# Side-chain swaps in a nanobody against a BMC domain-containing protein

The target was a BMC domain-containing protein from Pumilibacter: MELEEKMRIVQELVPGKQITLAHIIANPDKTFYESAGLESASSGAIGIVNASPAEFALIAGDIGVKASGVKIAHIDYHDSGTLIMTGSVSEVQSALSAILEYCGGKSDFTVCDVTKT

The starting nanobody, numbered sequentially along its chain, was: QVKLQQSGGGLVQPGGSLRLSCAASESLDRILELGWYRQAPGNQRELVATIILGVITNYADSVKGRFTISRDNAKNTVYLQMNNLEPGDTAVYYCNLKRILGIYGSERYWGQGTQVTVSS

Folding the sequences together gives this model.
């Protein structure tokens, strides 16, 4: 399948470009990382992004790590478009802000506000 | 291997309520996503309600305010309370669980499906 055909198929299966979740878990409990399957990541705040189409999670991950010192804890760019990052609260906030600014301002995504717990 | 056993569907009149249950065969650990999707005849499977990382609920716009997702960790069970049901809610409802296996790895498990039919 040629690249253009793969891109067209993705567009037909996904209703548009969007960021549907941008969330910070500022102070996760110690056991949270283990219960979520993230025990290999360092402690700290957790940033979560859901993107559609799913491959945009990879672009979001690249923007996030370039914007701050966050590390990628999990990324699924084939199925659900989920990116999970870890770092300090400020690093995670900076990464999410950069992702939303790029997507909303430059790439015409439908974006959401950052939420925090 | 996690197996998901669903119950609680059926036929109900518009405005009625149902509660769907989905019991996991083992402890619900390492879960990225836990929740419910649905598929009406001729449509693609769509998200209804999910719990992300055990703390963030995500609802389809069409069900916000009417449906509530919850879980009981002691019973390894997730629930979907469906209130004020409409004919457009008629579908097979599937519970699902997505488990993190690493930076790039995950596995998704589906329940067997339960029919919900809303008609007068």
């Amino acid at each position: 399948m040629e690249l253009e055909e793969k891109m067209r198929i993705v567009q037909e299966l996904v209703p548009g470009k969007q960021i549907t979740l941008a969330h910070i878990i500022a102070n996760p409990d110690k056991t949270f990382y283990e219960s979520a399957g993230l025990e290999s990541a360092s402690s700290g705040a957790i940033g979560i992004v859901n993107a559609s189409p799913a491959e945009f999670a990879l672009i979001a991950g690249d923007i996030g790590v370039k914007a701050s010192g966050v590390k990628i804890a999990h990324i699924d760019y084939h199925d659900s478009g989920t990116l999970i990052m870890t770092g300090s609260v400020s690093e995670v906030q900076s990464a999410l802000s950069a992702i939303l600014e790029y997507c909303g301002g430059k790439s015409d995504f439908t974006v959401c506000d950052v939420t925090k717990t | 291997q996690v197996k998901l056993q669903q119950s609680g569907g059926g036929l109900v009149q518009p405005g009625g309520s149902l509660r769907l249950s989905c019991a996991a065969s083992e402890s619900l650990d390492r879960i990225l996503e836990l929740g419910w999707y649905r598929q009406a005849p001729g449509n693609q499977r769509e998200l209804v309600a999910t719990i992300i990382l055990g703390v963030i609920t995500n609802y389809a716009d069409s069900v916000k305010g009417r449906f509530t997702i919850s879980r009981d960790n002691a019973k390894n069970t997730v629930y979907l309370q469906m209130n004020n049901l409409e004919p457009g809610d008629t579908a097979v409802y599937y519970c699902n669980l997505k488990r993190i296996l690493g930076i790039y790895g995950s596995e998704r498990y589906w329940g067997q499906g339960t029919q919900v039919t809303v008609s007068s």

None of these binders was made or assayed; all structures and effects on binding are predictions.

## I100Y

Predicted affinity fell sharply with I100Y. In the starting design, I100 in the binder's CDR3 loop rested against target H74. Tyrosine replaced a compact aliphatic group with a long, polar-tipped ring, which may not have fitted there. The mutant could not be placed reliably on the target, so its new contacts were unknown.

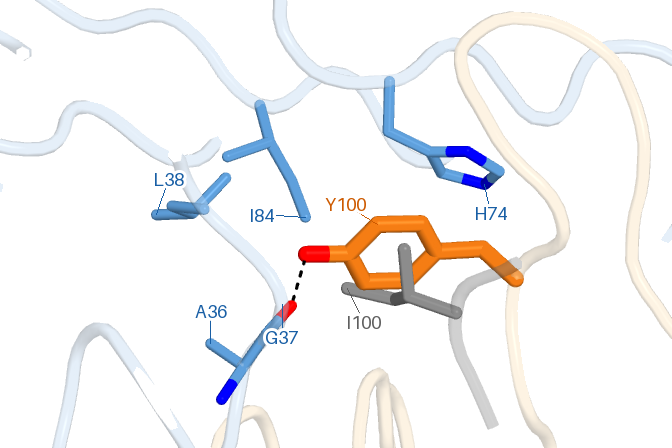
I100Y beside target L38, H74 and I84, with the old side chain in gray, the new one in orange and target residues in blue. Dashes in these pictures mark polar contacts in a single prediction; only those that persist from model to model count as bonds in the text.

## R30I+I31L

The CDR1 pair R30I+I31L was predicted to be very damaging. Binder R30 had made a backbone hydrogen bond with target S35, lain against G37 and formed a salt bridge with E39, while binder I31 only grazed target S35 and A36. Isoleucine cannot form a salt bridge, a plausible cost, but the mutant's position was uncertain and neither swap was isolated.

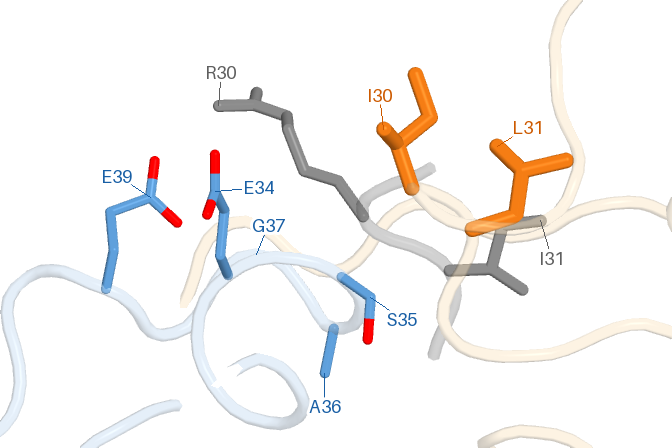
R30I+I31L overlaid on the earlier pose, near target S35, A36, G37 and E39.

## I56S+I100M+Y104M

Computed binding went down with I56S+I100M+Y104M. All three binder residues had provided packing: I56 in CDR2 against target H23, I100 against target H74, and Y104 in CDR3 against target I75 and Y77. A small serine and two flexible methionines may have matched these surfaces less well, although no dependable complex emerged to show it.

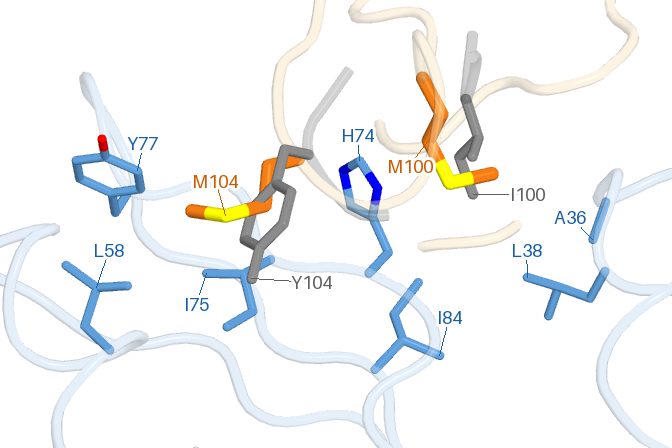
The I100M and Y104M swaps, with target H74, I75 and Y77.

## I100L

I100L was predicted to impair binding. Leucine has the size and hydrophobicity of isoleucine but branches one carbon farther from the backbone. The mutant's binding geometry was unresolved, yet the result suggested that packing against target H74 depended on side-chain shape as well as on nonpolar character.

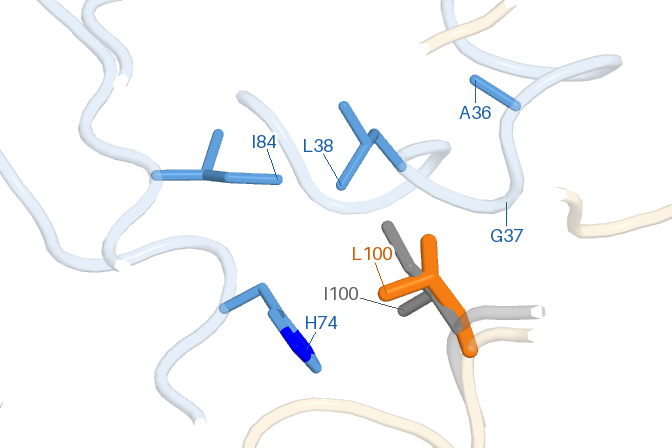
I100L among target A36, L38, H74 and I84.

## L32A

With L32A, the modelled interface deteriorated severely. Binder L32 in CDR1 had leaned on T82 in a target strand. Alanine's lone methyl group probably could not reach that surface, leaving a gap where leucine had excluded water. No clear placement was found for the mutant.

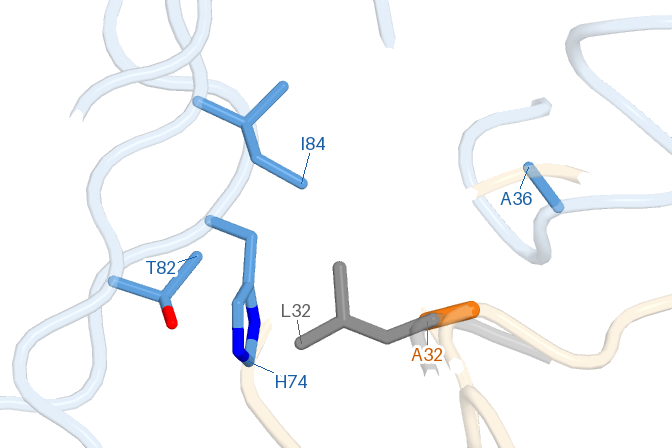
L32A superimposed on the earlier pose, with target H74, T82 and I84.

## I103E+Y104R

Predicted affinity fell with I103E+Y104R. Binder I103 had hydrogen-bonded through its backbone to target H74 and I75, which glutamate could in principle also do. Arginine, however, removed the binder ring that had covered target I75 and Y77. Lost packing or the new charges could have been responsible; without a trustworthy structure, the cause stayed open.

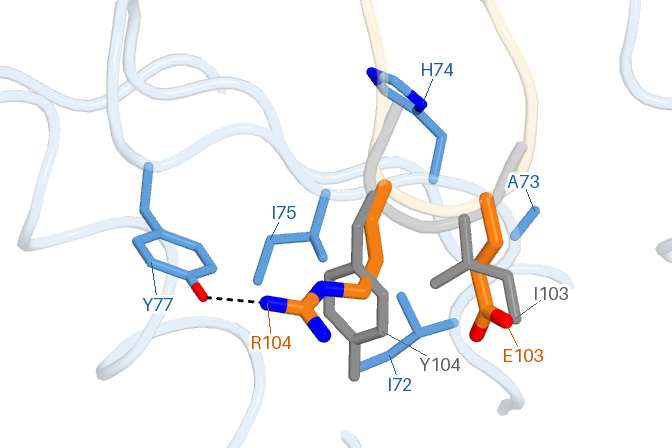
I103E+Y104R alongside target H74, I75 and Y77.

## I56S

On its own, I56S was predicted to be highly damaging. Binder I56 had packed against target H23, and a small, polar serine probably offered that ring too little surface, though the mutant's contacts could not be established. The earlier triple mutant containing I56S had suffered less, a difference the contacts did not explain.

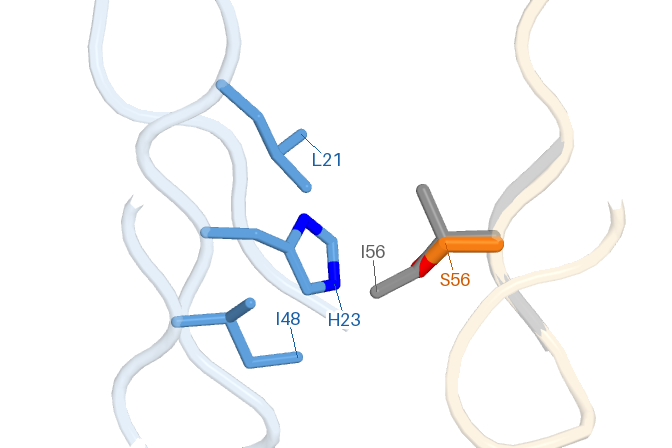
I56S overlaid on the earlier pose, facing target L21, H23 and I48.

## R30A+L32D

Computed binding went down steeply for R30A+L32D. Alanine removed the binder charge that had paired with target E39, and aspartate put a carboxylate where leucine had met target T82. Burying a charge without a partner is generally costly, so either swap could have hurt. The mutant had no well-defined pose, and the starting sequence remained the best design so far.

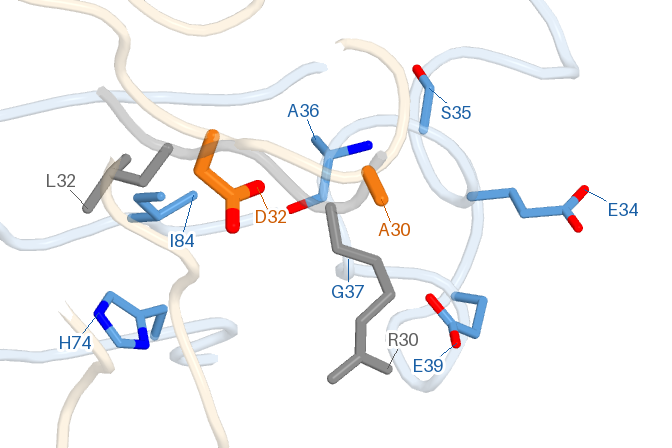
R30A+L32D set on the earlier pose, near target S35, E39, H74 and I84.

## I103K

I103K was predicted to improve binding. The binder's backbone hydrogen bonds to target H74 and I75 persisted, and lysine added packing against target I72. Its long methylene chain can lie on a hydrophobic residue while the charged tip stays in water, which may explain the gain. This mutant became the best design so far.

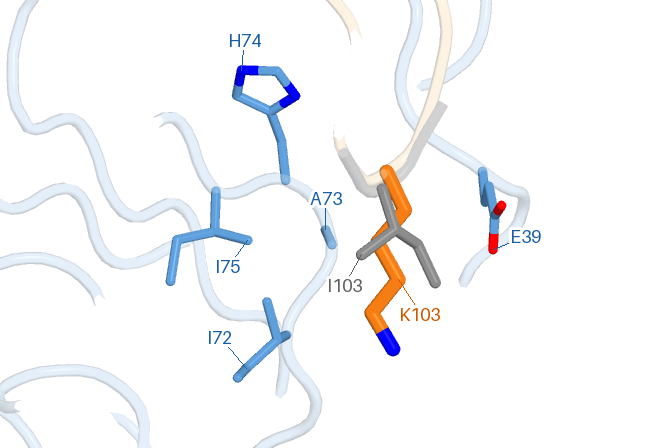
I103K next to target I72, H74 and I75.

## R30L+K98Y

Added to the I103K design, R30L+K98Y made predicted affinity fall drastically. Binder K98 in CDR3 had formed salt bridges with target D76 and D79 and a hydrogen bond with S80, while binder R30 had engaged target S35 and G37. A bulky, neutral tyrosine may have suited the acidic patch poorly, but the new contacts were too uncertain to read.

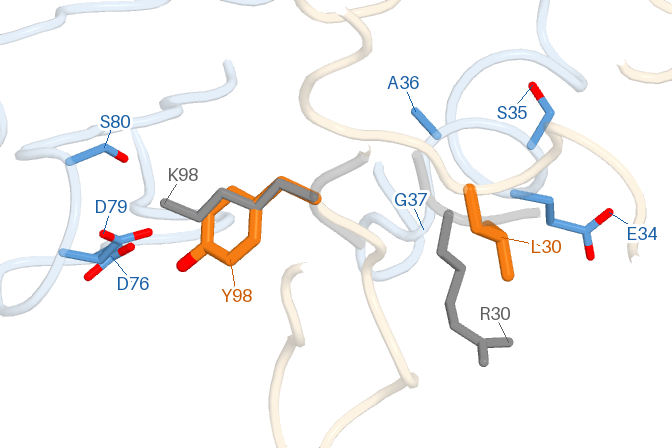
R30L+K98Y overlaid on the earlier pose, with target S35, G37, D76, D79 and S80.

## R30S+K98Y

R30S+K98Y was predicted to impair binding severely, and it gave no reliable complex. A small polar residue at binder position 30, facing target S35 and G37, thus failed as the hydrophobic one had. Both mutants lost arginine and gained tyrosine, so the blame could not be assigned to K98Y alone.

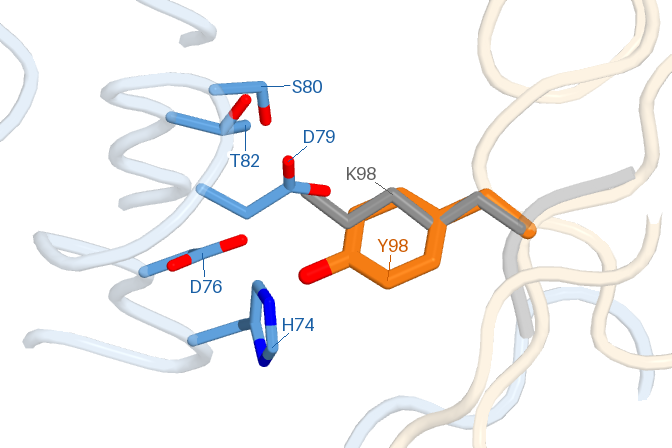
The K98Y swap superimposed on the earlier pose, near target D76, D79 and S80.

## G105T+R108K

The modelled interface improved greatly with the CDR3 pair G105T+R108K. Local contacts hardly explained it: binder T105 only brushed target H74, as glycine had, and binder K108 kept arginine's salt bridge with target D79.

The differences lay elsewhere. Binder L32 moved its packing from target T82 to H74 and I84, binder E33 replaced K98 as the hydrogen-bond partner of target S80, and binder R30 no longer packed against target G37. Threonine restricts the backbone more than glycine and may have settled the loop, but neither swap was tried alone. Both were carried forward with I103K.

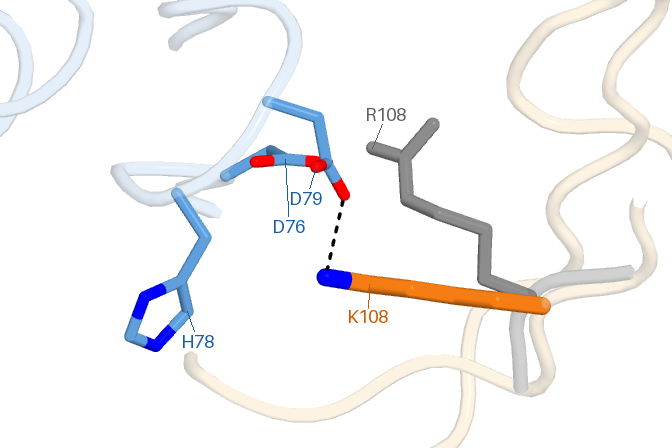
The R108K swap near target D76, H78 and D79, with the old binder overlaid on the new pose.

## L53F

Computed binding went far down with L53F. Binder L53 in CDR2 had nestled among target F32, I48 and I84, a hydrophobic patch spanning helix and strands. Phenylalanine kept these partners and reached target A36, but the binder shifted. Its R30 regained target G37 and E39, while its L32 lost target H74 and I84 and its E33 lost target S80. The larger ring seemingly won a local contact at the expense of the overall fit.

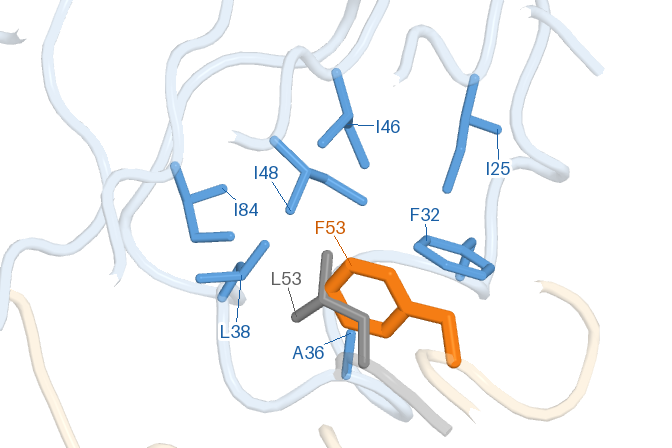
L53F among target F32, A36, I48 and I84.

## R30G+L53F+K103T

R30G+L53F+K103T was predicted to be strongly damaging. Binder G30 lost the backbone hydrogen bond with target S35, binder F53 added contacts with target A36 and L38, and binder T103 preserved the existing backbone bonds. Elsewhere, binder I56 reached target I25, but binder I52, V55 and K98 stopped packing against target T82, F32 and D76, respectively. Crowding by phenylalanine was again plausible, though glycine may have contributed.

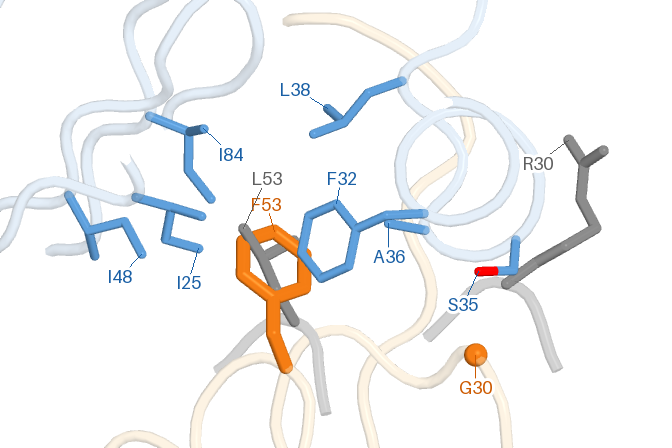
The R30G and L53F swaps, with target F32, S35, A36, L38 and I48.

## K103T

K103T alone was predicted to be tolerated, with binding essentially unchanged. Lysine and threonine made the same backbone hydrogen bonds to target H74 and I75, and in the best design so far binder K103 no longer packed against target I72. There was apparently little side-chain contribution to lose. The swap was not adopted at this step.

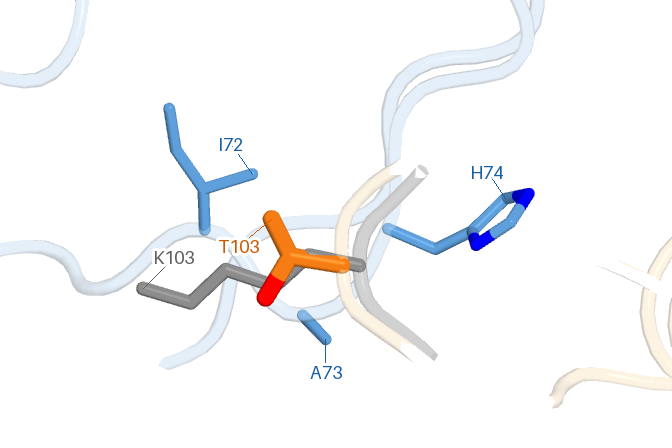
K103T beside target I72, A73 and H74.

## L53N+I56V+I100V

Predicted affinity fell a long way with L53N+I56V+I100V. Asparagine brought a polar amide to the binder position facing target F32, I48 and I84. The valines shortened binder I56, which had touched target L21, H23 and I48, and binder I100, which had touched target L38 and H74. Reduced hydrophobic packing was a likely cause, but the mutant could not be positioned with confidence.

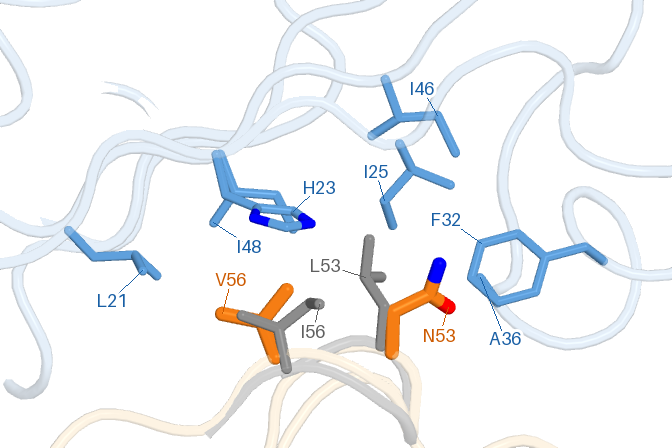
The L53N and I56V swaps set on the earlier pose, with target L21, H23, F32 and I48.

## I56V+K98S+K103T

Computed binding went up with I56V+K98S+K103T. Binder V56 held target L21 and H23 but gave up I48, and binder T103 retained its backbone bonds. Binder S98 made no lasting contact, abandoning lysine's salt bridges with target D76 and D79.

In exchange, binder K108 packed against target D79, binder framework residue Y37 hydrogen-bonded to the backbone of target S80, and binder R30 returned to target G37. A smaller residue at position 98 may have let its neighbours approach the acidic loop. All three swaps entered the best design so far.

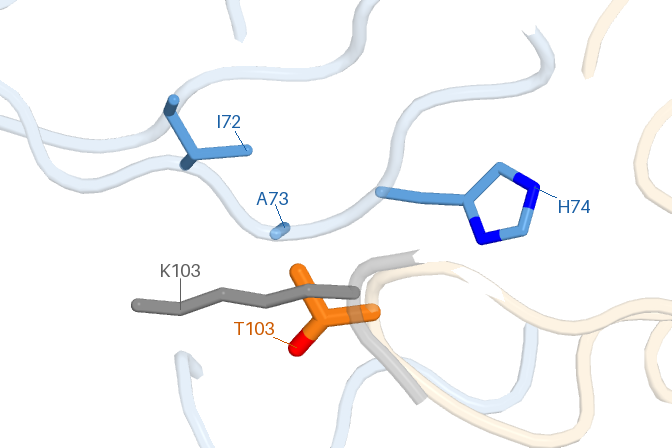
The K103T swap, with target I72, A73 and H74.

## R30I+I52L+I100L

The modelled interface deteriorated greatly under R30I+I52L+I100L, leaving no credible pose. Binder R30 had contacted target S35, G37 and E39, binder I52 in CDR2 had sat against target I48 and T82, and binder I100 against target L38 and H74. The lost charge and altered branching could each have mattered. I100L had already been unfavorable alone, so little could be concluded about I52L.

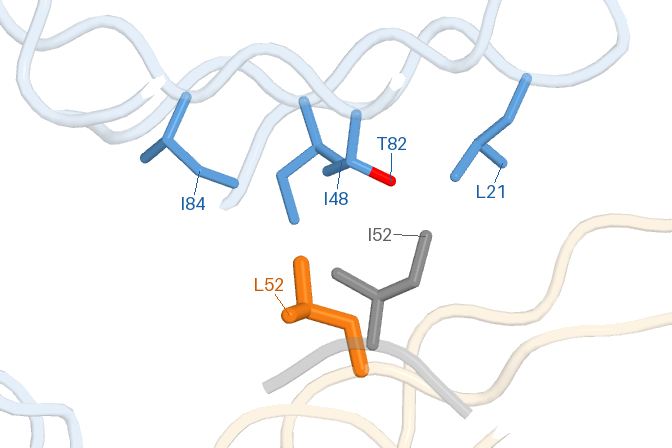
The I52L swap overlaid on the earlier pose, near target I48, T82 and I84.

## V56I

Predicted affinity held about level with the reversal V56I, and valine was retained. Both side chains packed against target L21 and H23, so the extra carbon seemed dispensable. This mutant differed from the earlier K103T single mutant only by K98S, which pointed to that swap as the likeliest source of the gain from I56V+K98S+K103T.

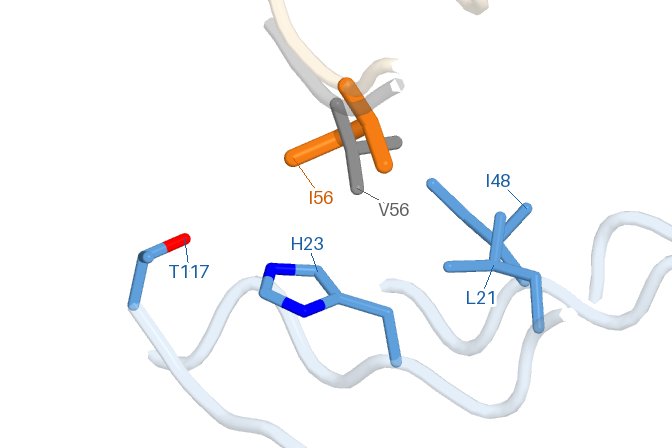
V56I facing target L21, H23 and I48.

## The resulting design and what the target favors

The best design overall carried I56V+K98S+I103T+G105T+R108K. Its interface was modelled with confidence, and its predicted binding was far better than that of the starting nanobody.

Its sequence was: QVKLQQSGGGLVQPGGSLRLSCAASESLDRILELGWYRQAPGNQRELVATIILGVVTNYADSVKGRFTISRDNAKNTVYLQMNNLEPGDTAVYYCNLSRILGTYTSEKYWGQGTQVTVSS

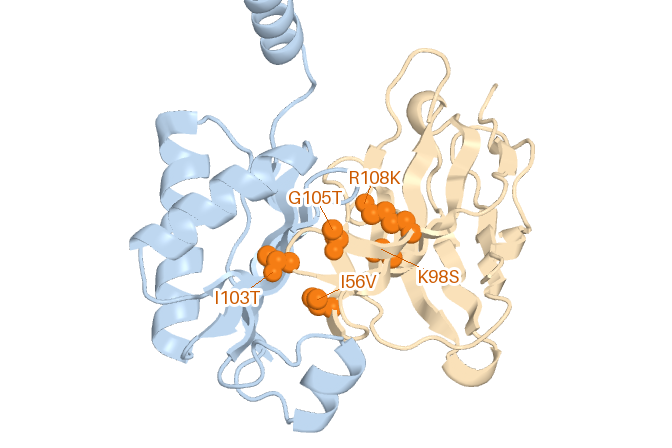
The whole final complex, with the target in pale blue, the binder in pale orange and side chains that differ from the start as orange spheres.

The predictions favored aliphatic binder side chains of closely matched size over the target's strands and adjoining helix: L32 on target H74 and I84, I52 on target I48 and T82, L53 on target F32, I48 and I84, and I100 on target L38 and H74. Binder position 56 accepted valine or isoleucine against target L21 and H23.

Around this core, the favored design paired binder R30 with target S35 and E39. Every mutant lacking that arginine fared badly, though each carried other swaps. Binder position 103 bonded through its backbone to target H74 and I75 and accepted lysine or threonine, while binder Y104 covered target I75. Near target D76, D79 and S80, the predictions preferred a small serine at binder position 98, with binder E33 and Y37 supplying hydrogen bonds and K108, introduced together with T105, supplying salt bridges.

The predictions argued against shrinking binder L32 to alanine, placing serine at position 56, changing the branching at 100, or introducing aromatic rings at 53 or 100. They appeared to reward the fit of the whole binder more than any one added contact or salt bridge.